# Shaping a minibinder against a bacterial zinc-finger protein

A tyrosine on a helix near the end of the target's chain marks one side of this site, which also takes in an exposed strand and several loops. The target is a bacterial transcription factor zinc-finger domain-containing protein, possibly just one domain of it.

Target sequence: MIPVCPKCDVPLLILRFQEVEVDYCDRCRGLWLDAGEIEELLGPQRDDMLVRALNQPAEARPTRYLCPRCDQPLHEIPVLDVKLDRCPTGHGLWFDDGELRRVLARGGAQESVAYLNALFGKT

Starting binder, 90 residues: DERGWEEIQERWRYQVRSLFKIIRRMKENNKDMKVRIKRIKDRLYVVLEEDDTKFEIFIYANDGNYEVIEEIMEEFEEAGGIKFFFEFEQ

Predicted complex (target, then binder):
């Protein structure tokens, strides 16, 4: 019922900004985004190469961390200069501390980066 | 089962503490930020506003957890000098 952090096993907070709801872990500062939410935060003029990397074909690189929606092991995918954790059945993406801001900044999503900085005070 | 109930209470208590930690940090970083706490059905919302920007944070509220919210809220009020008011939406 209550979603938990795949790495810390503590309950997640639900943050709402820009019409999306993201799950946040106060212990490790990681974030979970349901499928499609990263694209909404990137906006309509998002880089095709970035979107393609976010949706790359499945390659079996399982981790020990579980998807907070289905409890299957998350799989590691390379996106830009970070490695994200993706649900193999398509539920969403897990971002470690700082990774969502880095992806949004590289994608030109200045408004979304500003929201994250205002909420967490980090640049 | 009593063990299941206690684990649910501990997880909820953790969420409430995490929520108030975020509120305290944001107020310390921006004293002009307005904070409202309200409950709508099964969710406890914190609305943080500065000028035209609004952030909403929520957790799920259970019927048996109001005393925990008040306990933790009093702890943060004593430590941080922040007063909270609950609003109920019908």
């Amino acid at each position: 019922m209550i979603p938990v952090c795949p790495k810390c096993d503590v309950p997640l907070l639900i943050l709402r900004f820009q019409e999306v709801e993201v799950d946040y872990c106060d212990r490790c500062r990681g974030l979970w985004l349901d499928a499609g939410e990263i694209e909404e935060l990137l906006g309509p003029q998002r880089d095709d190469m970035l979107v393609r990397a976010l949706n790359q074909p499945a390659e079996a690189r399982p981790t020990r961390y579980l998807c907070p929606r289905c409890d299957q092991p998350l799989h590691e995918i390379p996106v830009l200069d970070v490695k994200l954790d993706r649900c193999p059945t398509g539920h969403g993406l897990w971002f470690d501390d700082g990774e969502l801001r880095r992806v949004l900044a590289r994608g030109g999503a200045q408004e979304s980066v500003a929201y994250l900085n205002a909420l967490f005070g980090k640049t | 089962d009593e063990r299941g109930w206690e684990e649910i209470q501990e997880r909820w208590r953790y969420q409430v503490r995490s929520l108030f930690k975020i509120i305290r940090r944001m107020k310390e970083n921006n004293k002009d930020m307005k904070v409202r706490i309200k409950r709508i059905k099964d969710r406890l919302y914190v609305v943080l506003e500065e000028d035209d920007t609004k952030f909403e944070i929520f957790i799920y509220a259970n019927d048996g957890n109001y005393e925990v919210i008040e306990e933790i809220m009093e702890e943060f009020e004593e430590a941080g000098g922040i007063k909270f008011f609950f609003e109920f939406e019908q």

Every structure here is a computed model, and every effect on binding is a prediction drawn from those models, not a measurement.

The binder meets the site mainly with its first helix and third strand. Each round makes one or more replacements in the reference, the best design so far, and compares the result with it.

## Round 1: Glu56 to Gln

What happens when Glu56, on the binder's third strand, gives up its charge?

Prediction: The effect is neutral. Glutamine loses the salt bridge to target Arg16 but still rests against that residue and keeps their backbone hydrogen bond. The charge therefore seems dispensable, and the reference is unchanged.

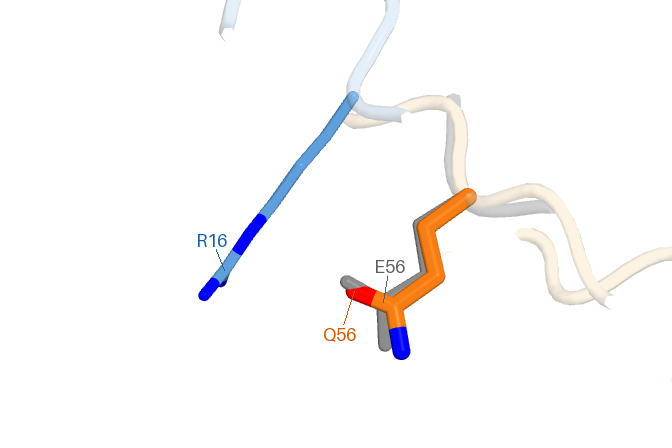
Glu56 to Gln beside target Arg16, with the old side chain gray, the new one orange and target residues blue. Only one of the repeated predictions is pictured each time, with dashes for its possible hydrogen bonds; the text goes by what most predictions agree on, which may be fewer bonds.

## Round 2: Phe55 to Leu

How does leucine compare with the ring of Phe55 on the same strand?

Prediction: It makes no real difference. Phenylalanine covers target Tyr115, Ala118 and Leu119, while leucine reaches only Leu119, and binder Arg11 picks up target Val4. A smaller hydrophobic group appears adequate, though phenylalanine stays.

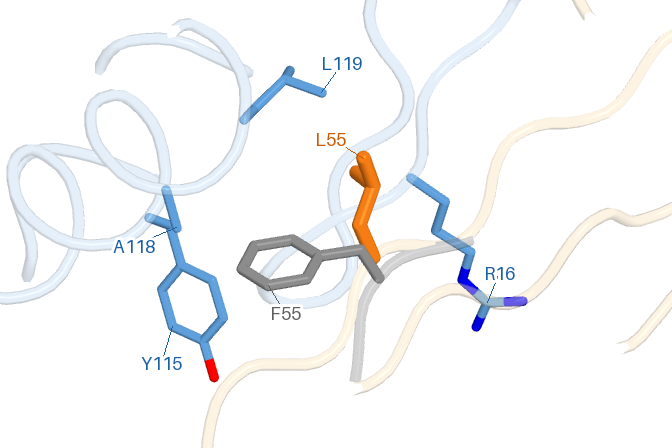
Phe55 to Leu, with target Tyr115, Ala118 and Leu119.

## Round 3: Tyr14 to Ile

What follows when Tyr14, in the binder's first helix, becomes isoleucine?

Prediction: The result is level with the reference. Tyrosine lies against target Val10 and Pro11, and isoleucine retains only Val10, which suggests that this proline contact adds little. The replacement is not kept.

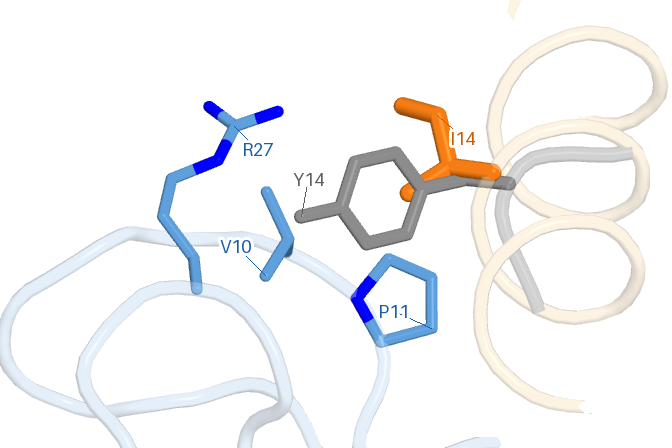
Tyr14 to Ile, with target Val10, Pro11 and Arg27.

## Round 4: Leu19 to Gln

How does the helix respond to a polar glutamine in place of Leu19?

Prediction: The effect is negative, and leucine remains. It only grazes target Leu13, yet with glutamine the complex cannot be modelled with confidence. So light a contact hardly explains this; leucine may help hold the binder's own helix in place.

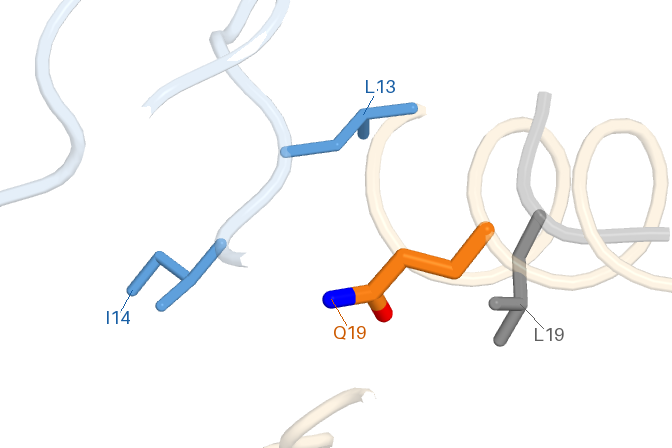
Leu19 to Gln, with target Leu13 and Ile14.

## Round 5: Arg11 to Gln

What does exchanging Arg11 for glutamine do, earlier in that helix?

Prediction: Neither gain nor loss emerges, so arginine stays. The salt bridge to target Asp9 disappears, the contact with target Pro11 survives, and binder Gln15 reaches target Ile2. A long polar side chain seems sufficient even without charge.

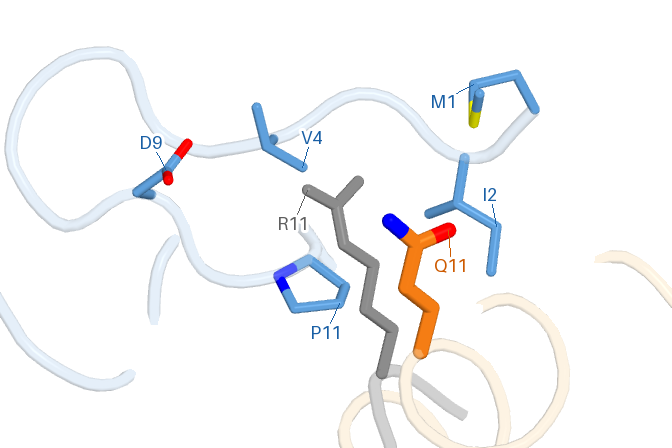
Arg11 to Gln, with target Ile2, Asp9 and Pro11.

## Round 6: Phe55 to Tyr

Does adding a hydroxyl to the binder's Phe55 matter?

Prediction: The effect is neutral. Tyrosine covers the same target Tyr115, Ala118 and Leu119, and binder Arg25 now meets target Phe120. The hydroxyl finds no evident partner, and the starting design is still the reference.

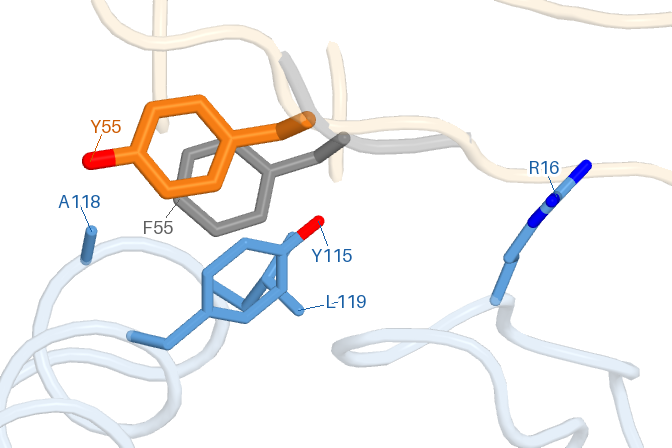
Phe55 to Tyr, with target Tyr115, Ala118 and Leu119.

## Round 7: Thr53 to Ile

What comes of turning Thr53, early in the third strand, into isoleucine?

Prediction: A positive effect makes this the new reference. Threonine only brushes target Tyr115, whereas isoleucine settles against both Tyr115 and Ala118. A larger, nonpolar side chain probably suits this hydrophobic helix face.

Other contacts shift too. Binder Arg25, Met26 and Asp52 engage target Tyr24, Ala118 and Tyr115 respectively, while binder Arg43 and Tyr60 let go of target Glu21 and Ile14.

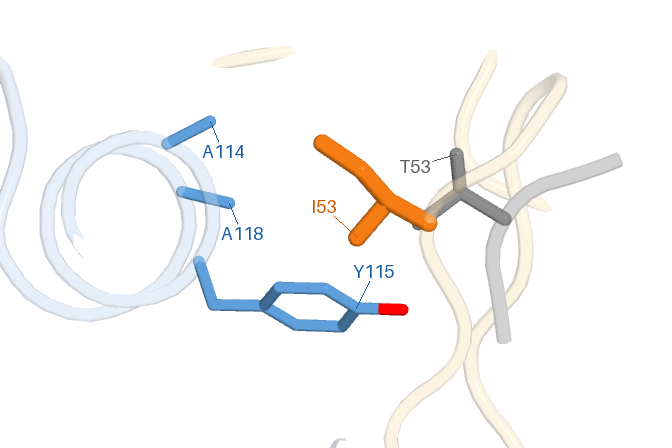
Thr53 to Ile, with target Ala114, Tyr115 and Ala118.

## Round 8: Glu56 to Asp

What if the binder's Glu56 keeps its charge but is one carbon shorter?

Prediction: Here the effect is negative, and glutamate is retained. Aspartate keeps the backbone bond to target Arg16 and adds a salt bridge that the present reference lacks. However, the contacts that binder Arg25, Met26 and Asp52 just gained vanish as others return. Since glutamine is tolerated in round 1, length or strand preference may count for more than charge.

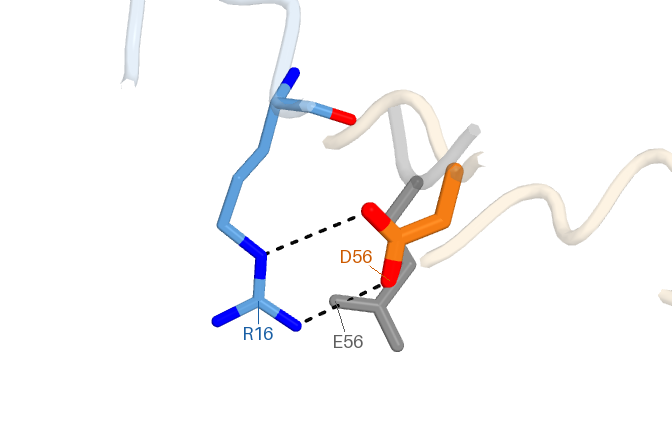
Glu56 to Asp, with target Arg16.

## Round 9: Tyr14 to His, Phe55 to Tyr and Phe58 to Trp

How do three ring exchanges, one in the helix and two in the third strand, work together?

Prediction: Their effect is strongly negative, and none is kept. His14 abandons target Val10 and Pro11, scarcely reaching Arg27. Tyr55 trades target Phe17 for Ala118. Trp58 gains a backbone bond to target Ile14 and a hydrogen bond to Glu21, but binder Arg25 and Asp52 lose theirs. Tyr55 alone is neutral in the starting design, which casts suspicion on the other two without singling out either.

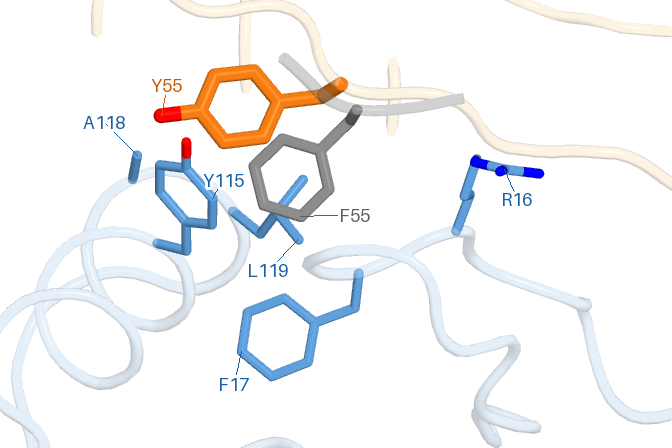
Phe55 to Tyr, with target Phe17, Tyr115, Ala118 and Leu119.

## Round 10: Phe58 to Ile

What does isoleucine do in place of Phe58, facing the target's strand?

Prediction: The effect is strongly positive, and Ile58 joins Ile53 in the reference. Phenylalanine makes only glancing contact with target Ile14 here. Isoleucine forms a backbone hydrogen bond with it and nestles against both Ile14 and Arg16. Branched side chains favor strands, and this compact one may help the two backbones pair. Trp58 makes that bond too, so the bond alone is no guarantee.

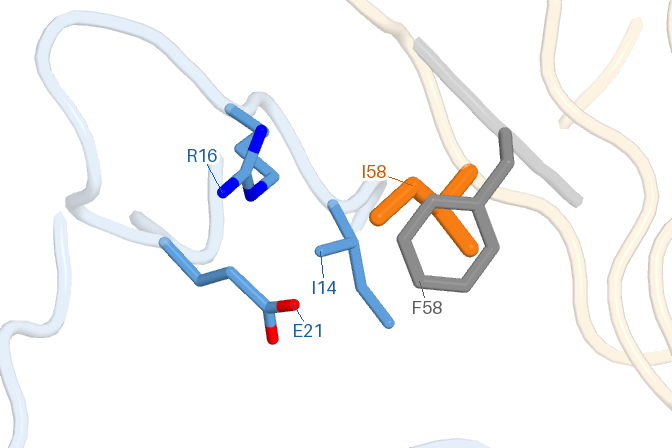
Phe58 to Ile, with target Ile14, Arg16 and Glu21.

## Round 11: Lys21 to Asn, Lys54 to Val and Phe55 to Leu

Where does a change at helix position 21, combined with two in the third strand, lead?

Prediction: It has a large negative effect, so the reference stands. Asn21 offers target Asp26 a hydrogen bond in place of lysine's salt bridge. Val54, like lysine, hardly meets the target, and Leu55 loses target Tyr115 and Ala118. Binder Arg25 bridges to target Asp26 but nears the like-charged target Arg29. This round cannot apportion the loss among the three.

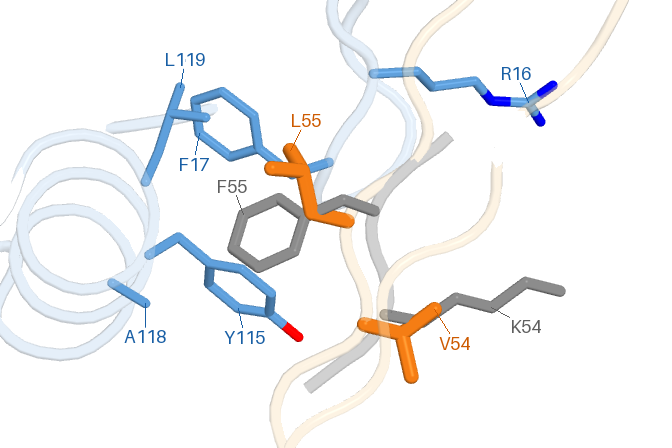
Phe55 to Leu and Lys54 to Val, with target Phe17, Tyr115 and Leu119.

## Round 12: Arg11 to Ile

How does a hydrophobic residue fare at the binder's Arg11?

Prediction: The effect comes out negative, and arginine stays. Isoleucine keeps target Pro11 but loses Ile2, and binder Lys21 and Arg43 lose their salt bridges. Given the earlier tolerance of glutamine, this position may prefer a flexible, helix-friendly side chain to a branched one.

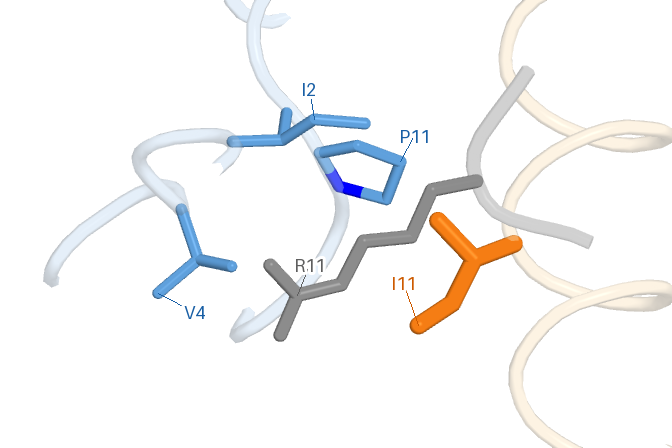
Arg11 to Ile, with target Ile2, Val4 and Pro11.

## Round 13: Met26 to Asn

What happens when Met26, late in the binder's helix, becomes asparagine?

Prediction: A strongly negative effect leaves methionine in place. It sits loosely beside target Ala118 and Leu119, while asparagine hydrogen-bonds to the Leu119 backbone. That bond presumably cannot repay putting a short, polar residue that suits helices poorly next to a nonpolar patch.

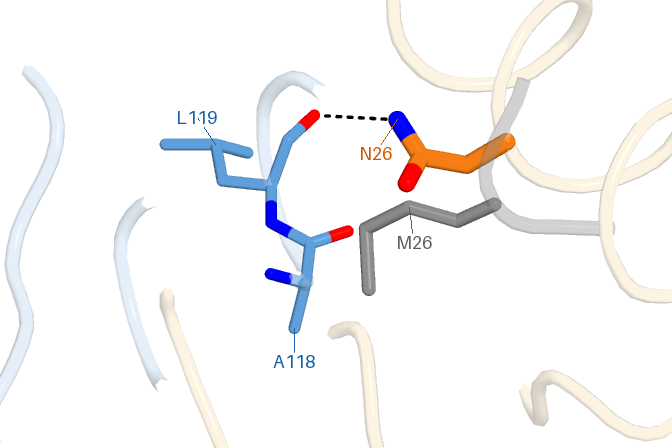
Met26 to Asn, with target Ala118 and Leu119.

## Round 14: Lys54 to Val

What does valine at the binder's strand position 54 do by itself?

Prediction: The effect is strongly negative, so lysine is kept. Both only skim target Phe17 and Tyr115, and lysine also skims Arg16. Elsewhere, binder Arg11, Lys21 and Arg43 lose contacts while Ile22 and Met26 gain some. The contacts do not explain a loss this large, but this replacement could by itself account for round 11.

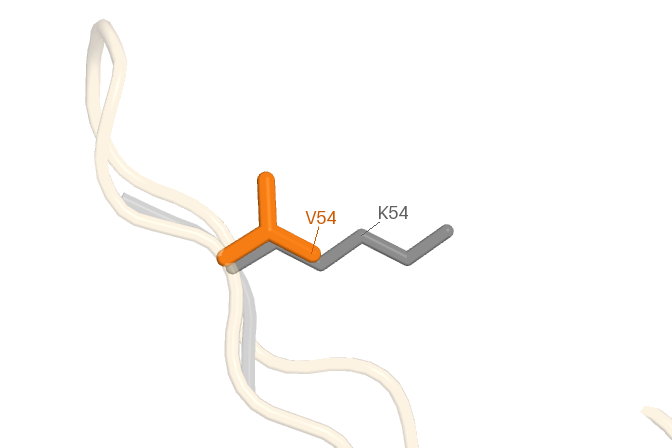
Lys54 to Val, with no target residue near enough to be drawn.

## Round 15: Asn29 to Lys

How does lysine perform in place of Asn29, at the end of the binder's helix?

Prediction: Its effect is negative, and it is dropped. Asparagine has no consistent target contact, and lysine just reaches target Phe120 and Gly121. Neither offers an acidic side chain, so the added charge may go unrewarded, though the cause is unclear.

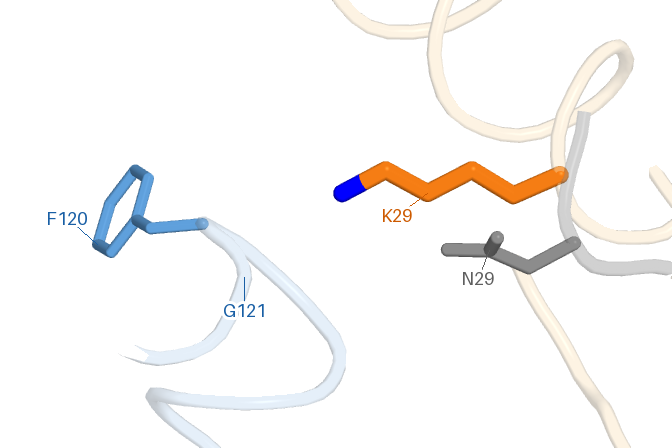
Asn29 to Lys, with target Phe120 and Gly121.

## Round 16: Asp52 to Gly, Ile53 to Leu and Tyr60 to Pro

What results from changing a binder loop residue along with both ends of the third strand?

Prediction: The combined effect is positive, and all three are kept. Gly52 gives up a faint contact with target Tyr115, Leu53 holds Tyr115 and adds Ala114, and Pro60 meets target Ile2 where tyrosine lay against Ile14. Binder Tyr14 and Ser18 gain contacts with target Asp26, and binder Glu50 with Ala118. Broader coverage may explain the gain, but no single replacement can claim it.

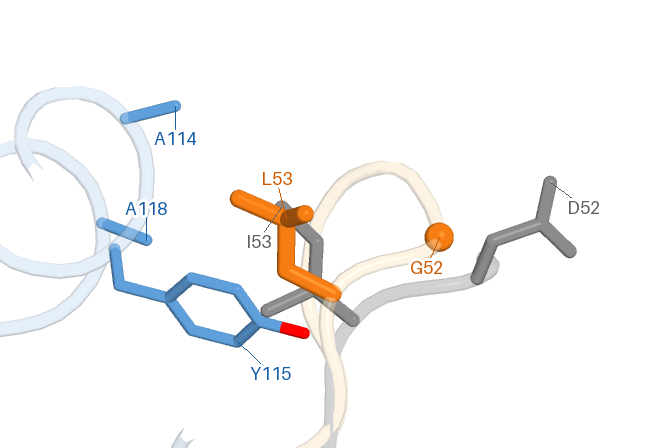
Ile53 to Leu and Asp52 to Gly, with target Ala114, Tyr115 and Ala118.

## The overall best design

The round 16 design is the best, carrying Gly52, Leu53, Ile58 and Pro60. Its modelled interface is confident, and its predicted effect relative to the start is strongly positive.

Final sequence: DERGWEEIQERWRYQVRSLFKIIRRMKENNKDMKVRIKRIKDRLYVVLEEDGLKFEIIIPANDGNYEVIEEIMEEFEEAGGIKFFFEFEQ

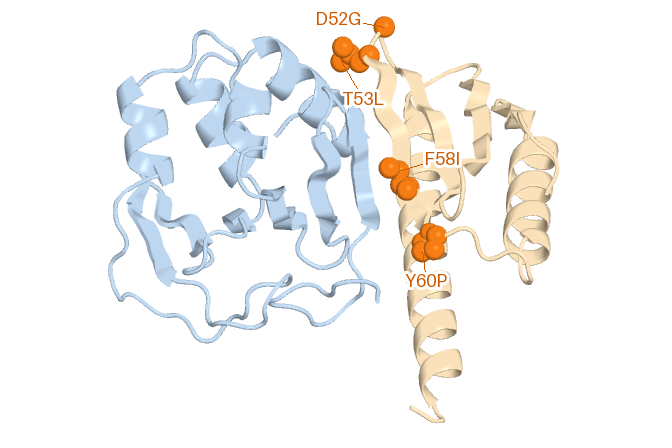
The final complex, with the target pale blue, the binder pale orange and side chains that differ from the start as orange spheres.

## What this target wants

The predictions favor a binder strand paired with the target's, with binder positions 56 and 58 making backbone bonds to target Arg16 and Ile14. Position 58 does best with a compact, branched isoleucine, and position 56 accepts glutamate or glutamine.

The target helix bearing Ala114, Tyr115, Ala118 and Leu119 favors hydrophobic cover: isoleucine or leucine at binder position 53, and a ring or leucine at 55. On the binder's helix, the models favor a long polar residue at 11 and hydrophobic ones at 19 and 26. Binder Tyr14, Ser18 and Lys21 surround target Asp26 with polar partners, though their separate worth is unsettled.

The predictions disfavor Ile11, Gln19, Asn26, Lys29, Val54 and Asp56 in the binder. They also caution against assuming that a new hydrogen bond or salt bridge is a gain, or that a residue with little target contact is free to change.